User: The target is a beta-hydroxyacyl-ACP dehydratase from Cytophagales: MLTTTALPHPAELLPHRHPMLLLDTIQTYTPGESVTAATFVHPETIFFEGHFPGEPILPGVILVEMMFQTCGLFGRLEGLQNAQAGEVRQIKSGRAIKIDTLTFNEPVLPNDHLLITAVFSHKLLNFSVFNARVDIAGRGRTAARGTVTVLINP

The starting binder is a 126-residue nanobody: QVQLVESGGGLVQPGGSLRLSCVASGFTDDPDIIYFMGWFRQAPGKEREGLSRILLSSSGFTSYSDSVKGRFTISRDNAKNTVYLQMNSLKPEDTAVYYCARGSQRRDGSGWSYYWGQGTQVTVSS

Predicted starting complex, target first:
């Protein structure tokens, strides 16, 4: 028999708050492998102010921050997952320090629904590496992707 | 002073059930800190094994080790500051001292700590 609970809200795991908490929900979590978060791009978000007059497009740097926060969610969920693996070990924090091979494929517009996926690749010393992407759910398009390196604080 | 008190252990036959309780007292919570409680056990000659964990925030997110998944259920009653472990379909290999623990870590990821209870014996035998 499977015991199910709701996945945490991102605010339960991340230190970010309005306006910089960019993720609304955690949609799926596959321990050791990946996490997918979701967010709605509200037409009134401050990130459209000035970007661009008459043509609101969510800035690419906001998509990058969504990817960083999603990597952070993965790290926190891993620390909470499987009591054997984490019984006496610290749930370590991380700071995104680098994104490689960043591409922006499609503009993100007001009222888009986004899915942000971080797939764990490997760990090297104090670094964890993720392949991350932002998808526009209703249009079946990828908006951005990159390889994120997170420095894990001891 | 902070305290974790386990109860509900005892002798039970294979296939039986027990419910463990862990009452937490004296803890003060900080909104910048992630809190969770969990159950661990240690059998003679074995290392301490983590069994289940529950997040103390509104979601109540839970996790389980493979050895107990489907048989054990962690739950909480925030009004009583109590966490439970419902153990069903008990087997002789579940014989151990069961420990409650309360863990914390800052949301910015700095530092963490665990506070441990003294343990309660569970014996599964004919």
């Amino acid at each position: 028999m499977l015991t199910t609970t709701a996945l945490p809200h991102p605010a339960e795991l991340l230190p970010h708050r309005h306006p910089m908490l960019l993720l609304d929900t955690i949609q799926t979590y596959t321990p050791g492998e990946s996490v997918t978060a979701a967010t709605f791009v509200h037409p009134e978000t401050i990130f459209f102010e000035g970007h661009f007059p008459g043509e609101p497009i969510l800035p690419g740097v906001i998509l990058v921050e969504m990817m960083f926060q999603t990597c952070g969610l993965f790290g926190r969920l891993e620390g909470l997952q499987n009591a054997q693996a984490g019984e006496v070990r610290q749930i370590k924090s991380g700071r995104a320090i680098k994104i490689d091979t960043l591409t922006f494929n499609e503009p993100v517009l007001p009222n888009d629904h986004l899915l942000i996926t971080a797939v764990f690749s490997h760990k090297l010393l104090n670094f964890s590496v993720f392949n991350a992407r932002v998808d526009i759910a209703g249009r079946g398009r990828t908006a951005a992707r990159g390889t994120v390196t997170v420095l894990i604080n001891p | 002073q902070v305290q974790l008190v386990e109860s509900g252990g005892g002798l039970v036959q294979p296939g039986g059930s027990l419910r463990l309780s862990c009452v937490a007292s004296g803890f003060t919570d900080d909104p910048d800190i992630i809190y969770f409680m969990g159950w661990f056990r240690q059998a003679p000659g074995k290392e301490r094994e983590g069994l289940s964990r529950i997040l103390l925030s509104s979601s109540g997110f839970t996790s389980y080790s493979d050895s107990v998944k489907g048989r054990f259920t962690i739950s909480r009653d925030n009004a009583k500051n109590t966490v439970y472990l419902q153990m069903n379909s008990l087997k002789p290999e579940d014989t151990a001292v069961y420990y409650c623990a309360r863990g914390s870590q800052r949301r910015d990821g700095s530092g963490w700590s665990y506070y441990w209870g003294q343990g309660t014996q569970v014996t599964v035998s004919s």

Where does it sit?

Reply: All structures and binding effects here are computational predictions, not measurements. The nanobody's CDR2 loop covers target Pro8, Glu12 and Leu80, while CDR3 reaches target Ala11 to Pro15, Arg76 and the loop from Val88 to Ser93. Numbering runs sequentially along each chain, not by an antibody scheme. Each design mutates the baseline, meaning the best binder so far.

User: Is binding better after R107I/W112Y, or not?

Reply: No, it's predicted to be worse. In CDR3, Arg107 hydrogen-bonds to the backbone of target Ala11 and Glu12, and Trp112 lies against target Val88, Arg89 and Gln90. Isoleucine cannot make those side-chain bonds and tyrosine offers a smaller ring, but the variant has no reliable pose, and either mutation could be responsible.

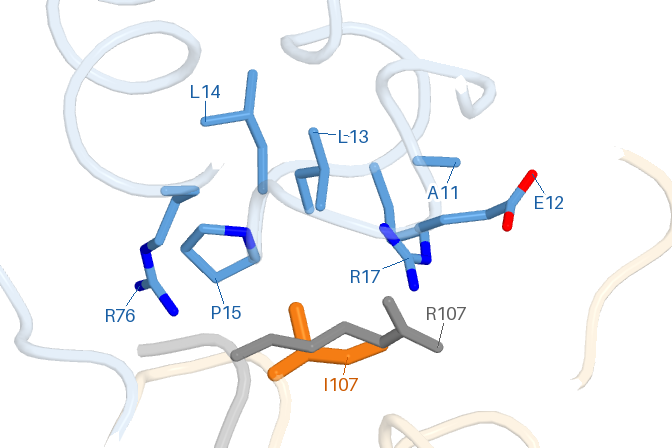
R107I near target Ala11, Glu12 and Pro15, with the old side chain gray, the new one orange and target residues blue. In every panel, a dashed line is a polar contact in that particular model; some don't hold up in repeat predictions, and the text doesn't count them.

User: Would you keep the L55V variant or drop it?

Reply: Drop it; predicted binding suffers. Leu55 in CDR2 rests against target Pro8 and Leu80. Valine is also hydrophobic but shorter, so it may not span that patch. The variant's placement is too uncertain to confirm this.

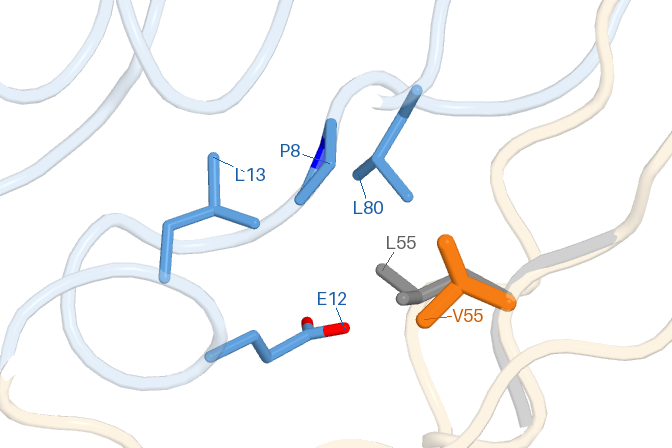
L55V laid onto the baseline pose, with target Pro8, Glu12, Leu13 and Leu80.

User: What is the expected outcome of G60R?

Reply: Probably diminished binding. Gly60 in CDR2 only grazes target Thr5, and the variant has no dependable pose, so contacts don't explain the result. The loop may need glycine's flexibility or small size.

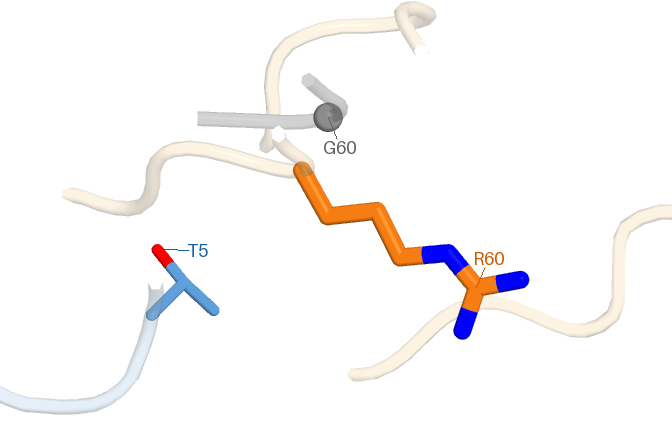
G60R beside target Thr5.

User: Does Q105F/G109S give better affinity than the baseline has?

Reply: No, poorer predicted affinity. Gln105 in CDR3 touches target Ile91 and hydrogen-bonds to its backbone, while binder Gly109 skims target Arg76 and Ile91 to Ser93. Phenylalanine cannot supply that bond, and serine may restrict the loop. No trustworthy pose emerges, and the two effects can't be separated.

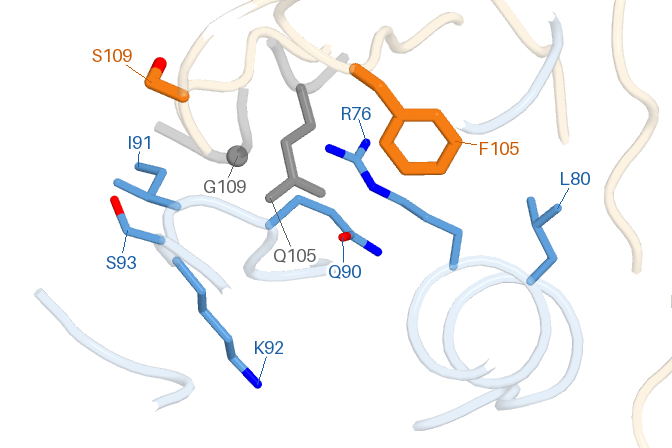
Q105F/G109S with target Arg76, Leu80 and Gln90 to Ser93.

User: Is binding better after S57Q/R107Q?

Reply: No, it's computed to be worse, so the starting design remains the baseline. Binder Ser57 hydrogen-bonds to target Glu12, and binder Arg107 engages that same residue's backbone. Glutamine can form hydrogen bonds, but it is longer than serine and lacks arginine's reach and charge. Either change might disturb this polar cluster, though the variant can't be placed with confidence.

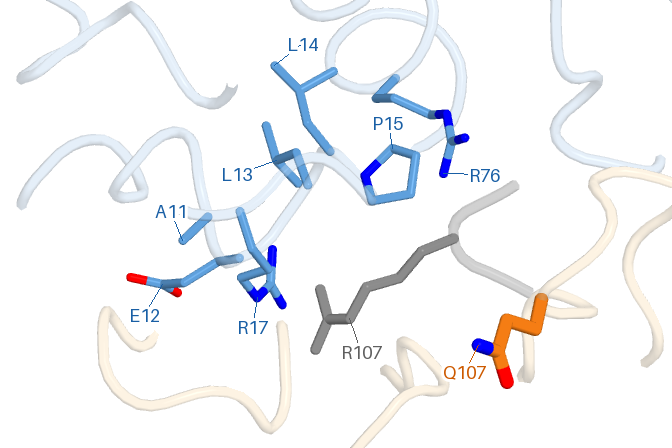
R107Q laid onto the baseline pose, with target Ala11 to Pro15, Arg17 and Arg76.

User: Would you keep R107K or drop it?

Reply: Keep it; predicted binding improves greatly, making this the baseline. Binder Lys107 retains the hydrogen bond to target Ala11's backbone, and its own backbone still bonds to target Arg76. It gives up the bond to target Glu12 but adds Leu13 to its packing against Glu12, Leu14 and Pro15. Elsewhere, binder Asp32 gains a salt bridge with target Arg17.

Lysine also sits near the like charge of target Arg17, so that repulsion has not disappeared. More plausibly, its slimmer tip fits better and lets the salt bridge form.

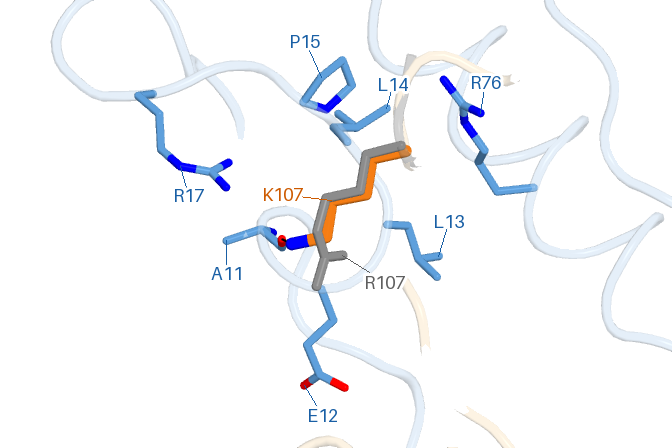
R107K among target Ala11 to Pro15, Arg17 and Arg76.

User: What outcome is expected from S59N/F61W?

Reply: Probably weaker binding. In CDR2, Ser59 touches target Pro8 and hydrogen-bonds to Glu12; asparagine instead meets target Ala6 and bonds to Leu7's backbone. Binder Trp61 keeps phenylalanine's partners and adds target Ala6 and Tyr29. The pose shifts, however, and despite some new packing elsewhere, binder Ser63 loses its hold on target Leu80 and Gln81. The extra surface apparently fails to repay the lost bonds, though neither mutation can be blamed alone.

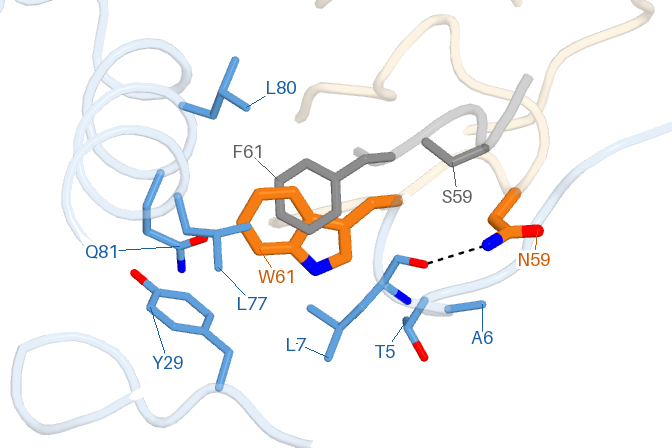
S59N/F61W with target Ala6, Leu7, Tyr29, Leu77 and Leu80.

User: Does F36Y/T62H improve on the baseline's affinity?

Reply: Yes, modelled affinity is better, and both mutations carry forward. In the baseline, Phe36 of CDR1 only brushes target Leu80. Tyrosine nestles against target Leu80, Val88 and Ile91 and hydrogen-bonds to Arg89's backbone. In CDR2, His62 leans on target Thr5, which threonine scarcely reaches, and binder Ser63 gains a bond to target Gln81's backbone.

A ring tipped with a hydroxyl seems well suited to a hydrophobic patch bordered by exposed backbone, but the gain belongs to the pair.

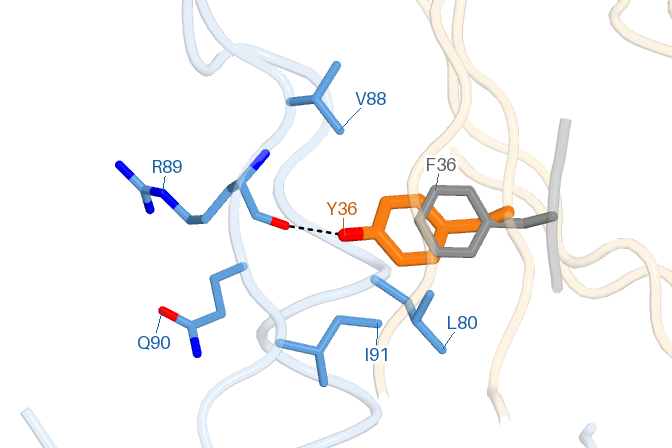
F36Y with target Leu80 and Val88 to Ile91.

User: Is binding better after F61N/D108W, or not?

Reply: No, it's predicted to be far worse. Binder Phe61 sits among target Leu7, Pro8, Tyr29, Leu77 and Leu80. Asparagine keeps only Pro8 of these, adding a bond to target Ala6's backbone. In CDR3, Trp108 rests on target Pro15, which aspartate hardly contacts, and the pose shifts. Uncovering the hydrophobic patch is a likely cost, although the tryptophan may contribute.

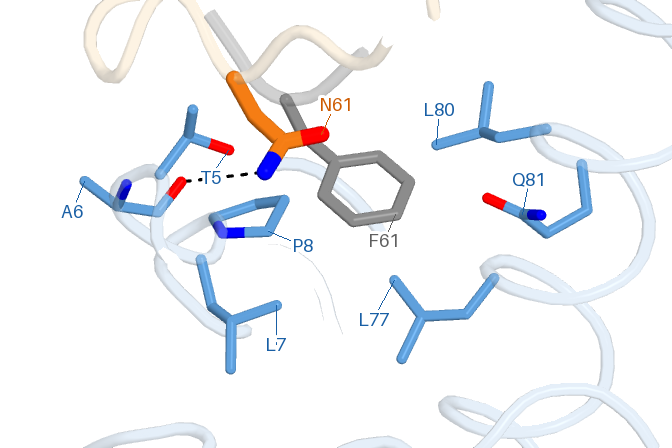
F61N with target Ala6, Leu7, Pro8, Leu77 and Leu80.

User: Would you keep the R53V variant or drop it?

Reply: Keep it; computed binding improves by a large margin, and it becomes the baseline. Arg53 in CDR2 hydrogen-bonds to target Gly79's backbone and touches Leu80. Valine forfeits the bond but fits against target Leu80 and Asn82, while binder Ser63 switches a hydrogen bond from the backbone of target Gln81 to that of Asn82. A compact nonpolar residue may spare the cost of confining a long, charged one here, which can outweigh a hydrogen bond.

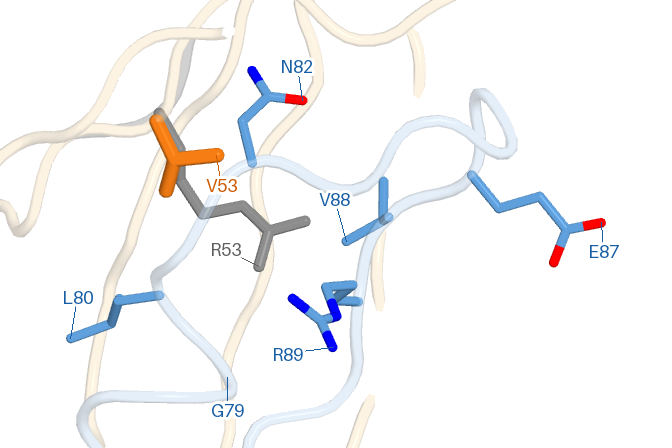
R53V with target Gly79, Leu80, Asn82 and Val88.

User: What is the expected binding outcome of G109Y?

Reply: Probably much diminished binding. Binder Gly109 makes only glancing contact with target Ser93. Tyrosine hydrogen-bonds to target Arg76 and lies along Ile91 to Gly94, and other binder residues also gain contacts with that arginine. However, binder Ile34 and Tyr36 both lose target Ile91, and Tyr36 loses its bond to target Arg89. The added bulk seems to make contacts at the expense of more valuable ones.

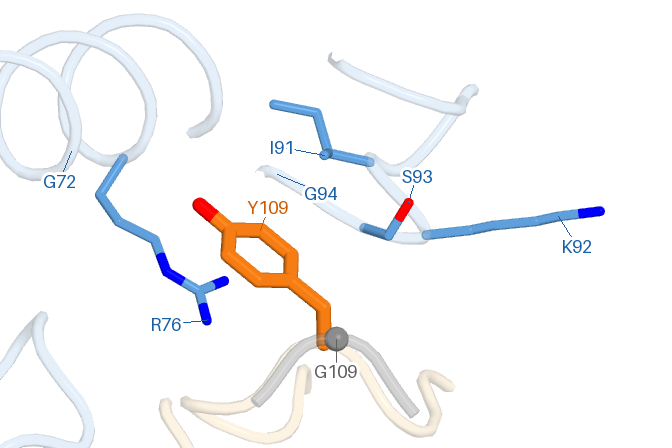
G109Y with target Arg76 and Ile91 to Gly94.

User: Does K107V give better affinity than the baseline has?

Reply: No, far poorer predicted affinity. Binder Lys107 stretches along target Glu12 to Pro15 and bonds to Ala11's backbone; the valine variant has no credible pose. Since the designs carrying isoleucine or glutamine here also fall behind, albeit with second mutations, this position probably needs both length and a positively charged tip.

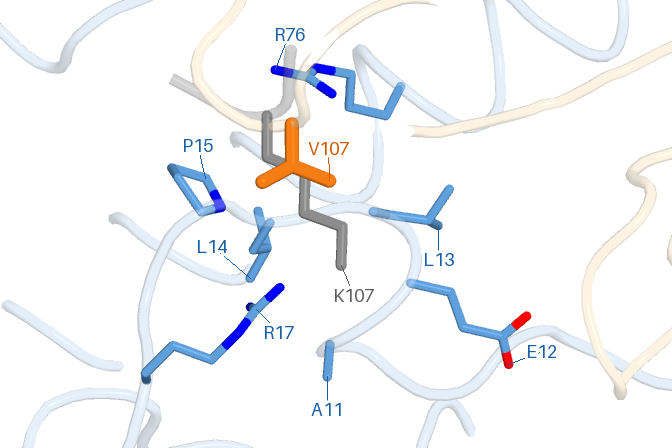
K107V with target Ala11 to Pro15, Arg17 and Arg76.

User: Is binding better after S58R?

Reply: Not better; it's predicted to be about unchanged, and the baseline stays. Ser58 in CDR2 hydrogen-bonds to target Glu12. Arginine merely skirts target His9 and Glu12, forming no salt bridge there, while binder Arg48 gains one with target Glu87. The loss and gain may cancel, or this serine may matter little.

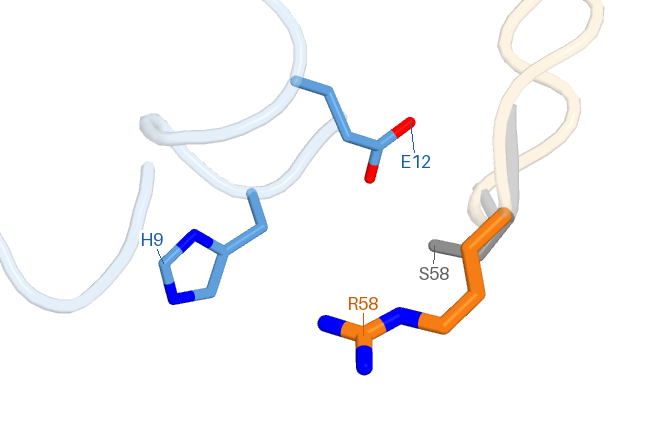
S58R beside target His9 and Glu12.

User: Would you keep F61I/W112L or drop it?

Reply: Drop it; modelled binding suffers badly. Binder Phe61 covers the patch around target Leu7, Tyr29 and Leu77, and binder Trp112 covers target Val88 to Gln90. Both replacements remain hydrophobic, suggesting that a broad aromatic face matters in at least one place. With paired mutations and no reliable pose, it's unclear which.

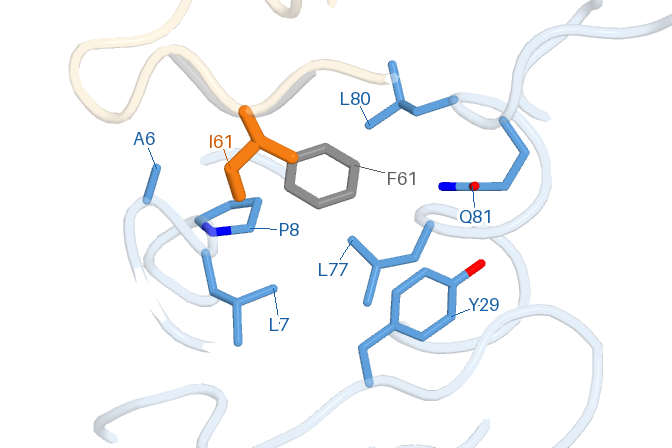
F61I laid onto the baseline pose, with target Leu7, Pro8, Tyr29, Leu77 and Leu80.

User: What should I expect from G109P?

Reply: Much weaker binding is expected. Binder Gly109 hardly meets target Ser93, and the variant's position is unresolved, so contacts offer no explanation. Proline constrains the backbone and may distort CDR3. A need for a tiny, flexible residue would also fit the tyrosine and serine designs.

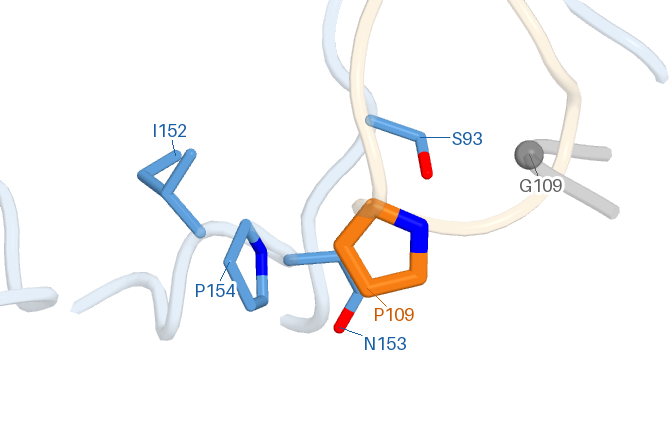
G109P laid onto the baseline pose, with target Ser93 and Ile152 to Pro154.

User: Does Y36W give this binder better affinity?

Reply: No, computed affinity is much poorer. Binder Tyr36 contacts target Leu80, Val88 and Ile91 and bonds to Arg89's backbone, whereas tryptophan retains only Leu80. Binder Gln105 gains a bond to the target backbone, but framework Arg48 and Ser63 lose bonds to target Gly86 and Asn82, respectively. The larger ring probably fits poorly and, like phenylalanine, lacks the hydroxyl.

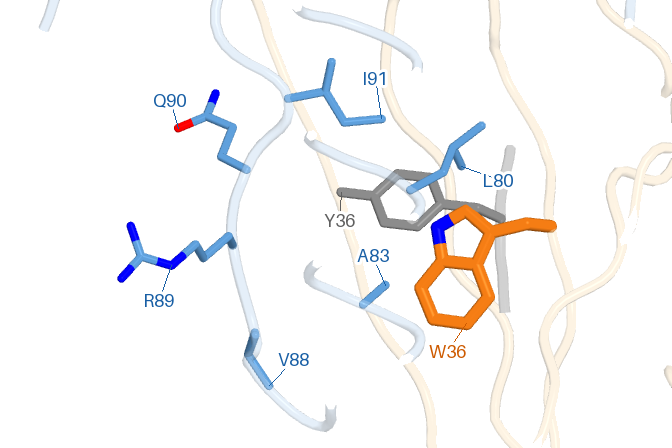
Y36W with target Leu80, Ala83 and Val88 to Ile91.

User: Is binding better after Y114F, or not?

Reply: No, it's predicted to be worse. Either ring at this CDR3 position rests on target Val88, so the direct contact doesn't explain the difference. Elsewhere, binder Tyr36 loses target Val88 and binder Phe40 loses target Gly86 and Glu87, although binder Ile34 and Arg48 gain contacts. The hydroxyl may help indirectly by positioning its neighbours.

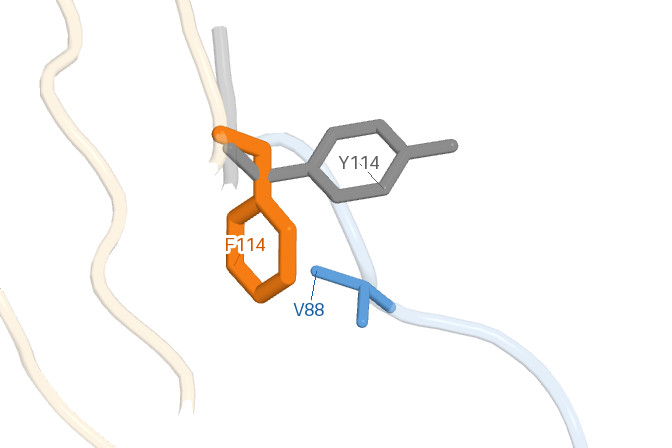
Y114F beside target Val88.

User: Which design is best overall?

Reply: The one carrying F36Y/R53V/T62H/R107K, which is predicted to bind far better than the start and has a confidently modelled interface: QVQLVESGGGLVQPGGSLRLSCVASGFTDDPDIIYYMGWFRQAPGKEREGLSVILLSSSGFHSYSDSVKGRFTISRDNAKNTVYLQMNSLKPEDTAVYYCARGSQRKDGSGWSYYWGQGTQVTVSS

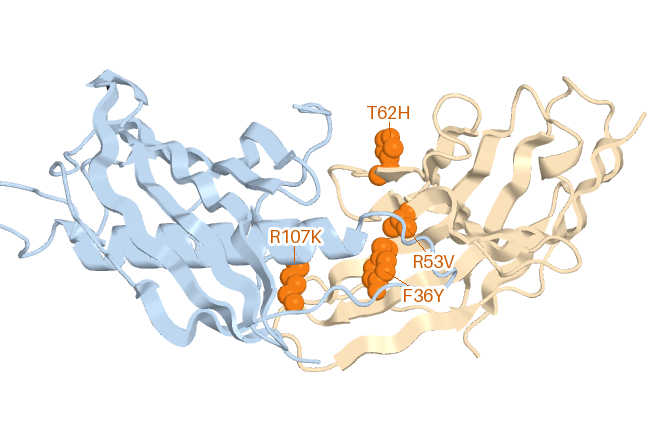
The whole final complex, with the target pale blue, the binder pale orange and side chains that differ from the start as orange spheres.

User: What does this target want from a binder?

Reply: The predictions favor closely fitted nonpolar side chains around target Pro8 and Leu80: phenylalanine at binder position 61, leucine at 55 and a compact valine at 53. Beside them, binder Ser57 and Ser59 supply small hydrogen-bonding groups for target Glu12, while position 58 appears more tolerant. Binder position 107 does best with lysine's slender reach to the target backbone, accompanied by binder Asp32 pairing with target Arg17.

Along the target's Val88 to Ile91 loop, they favor aromatic binder residues: Tyr36, whose hydroxyl reaches the backbone, Tyr114, and probably Trp112, which is only changed alongside other positions. The separate contribution of binder His62 is likewise unknown.

They disfavor shortening the binder's side chains at 55 or 107, enlarging the ring at 36, or replacing Gly60 and Gly109, little as those glycines touch the target. Added contacts tend not to help predicted binding when they displace existing packing and hydrogen bonds.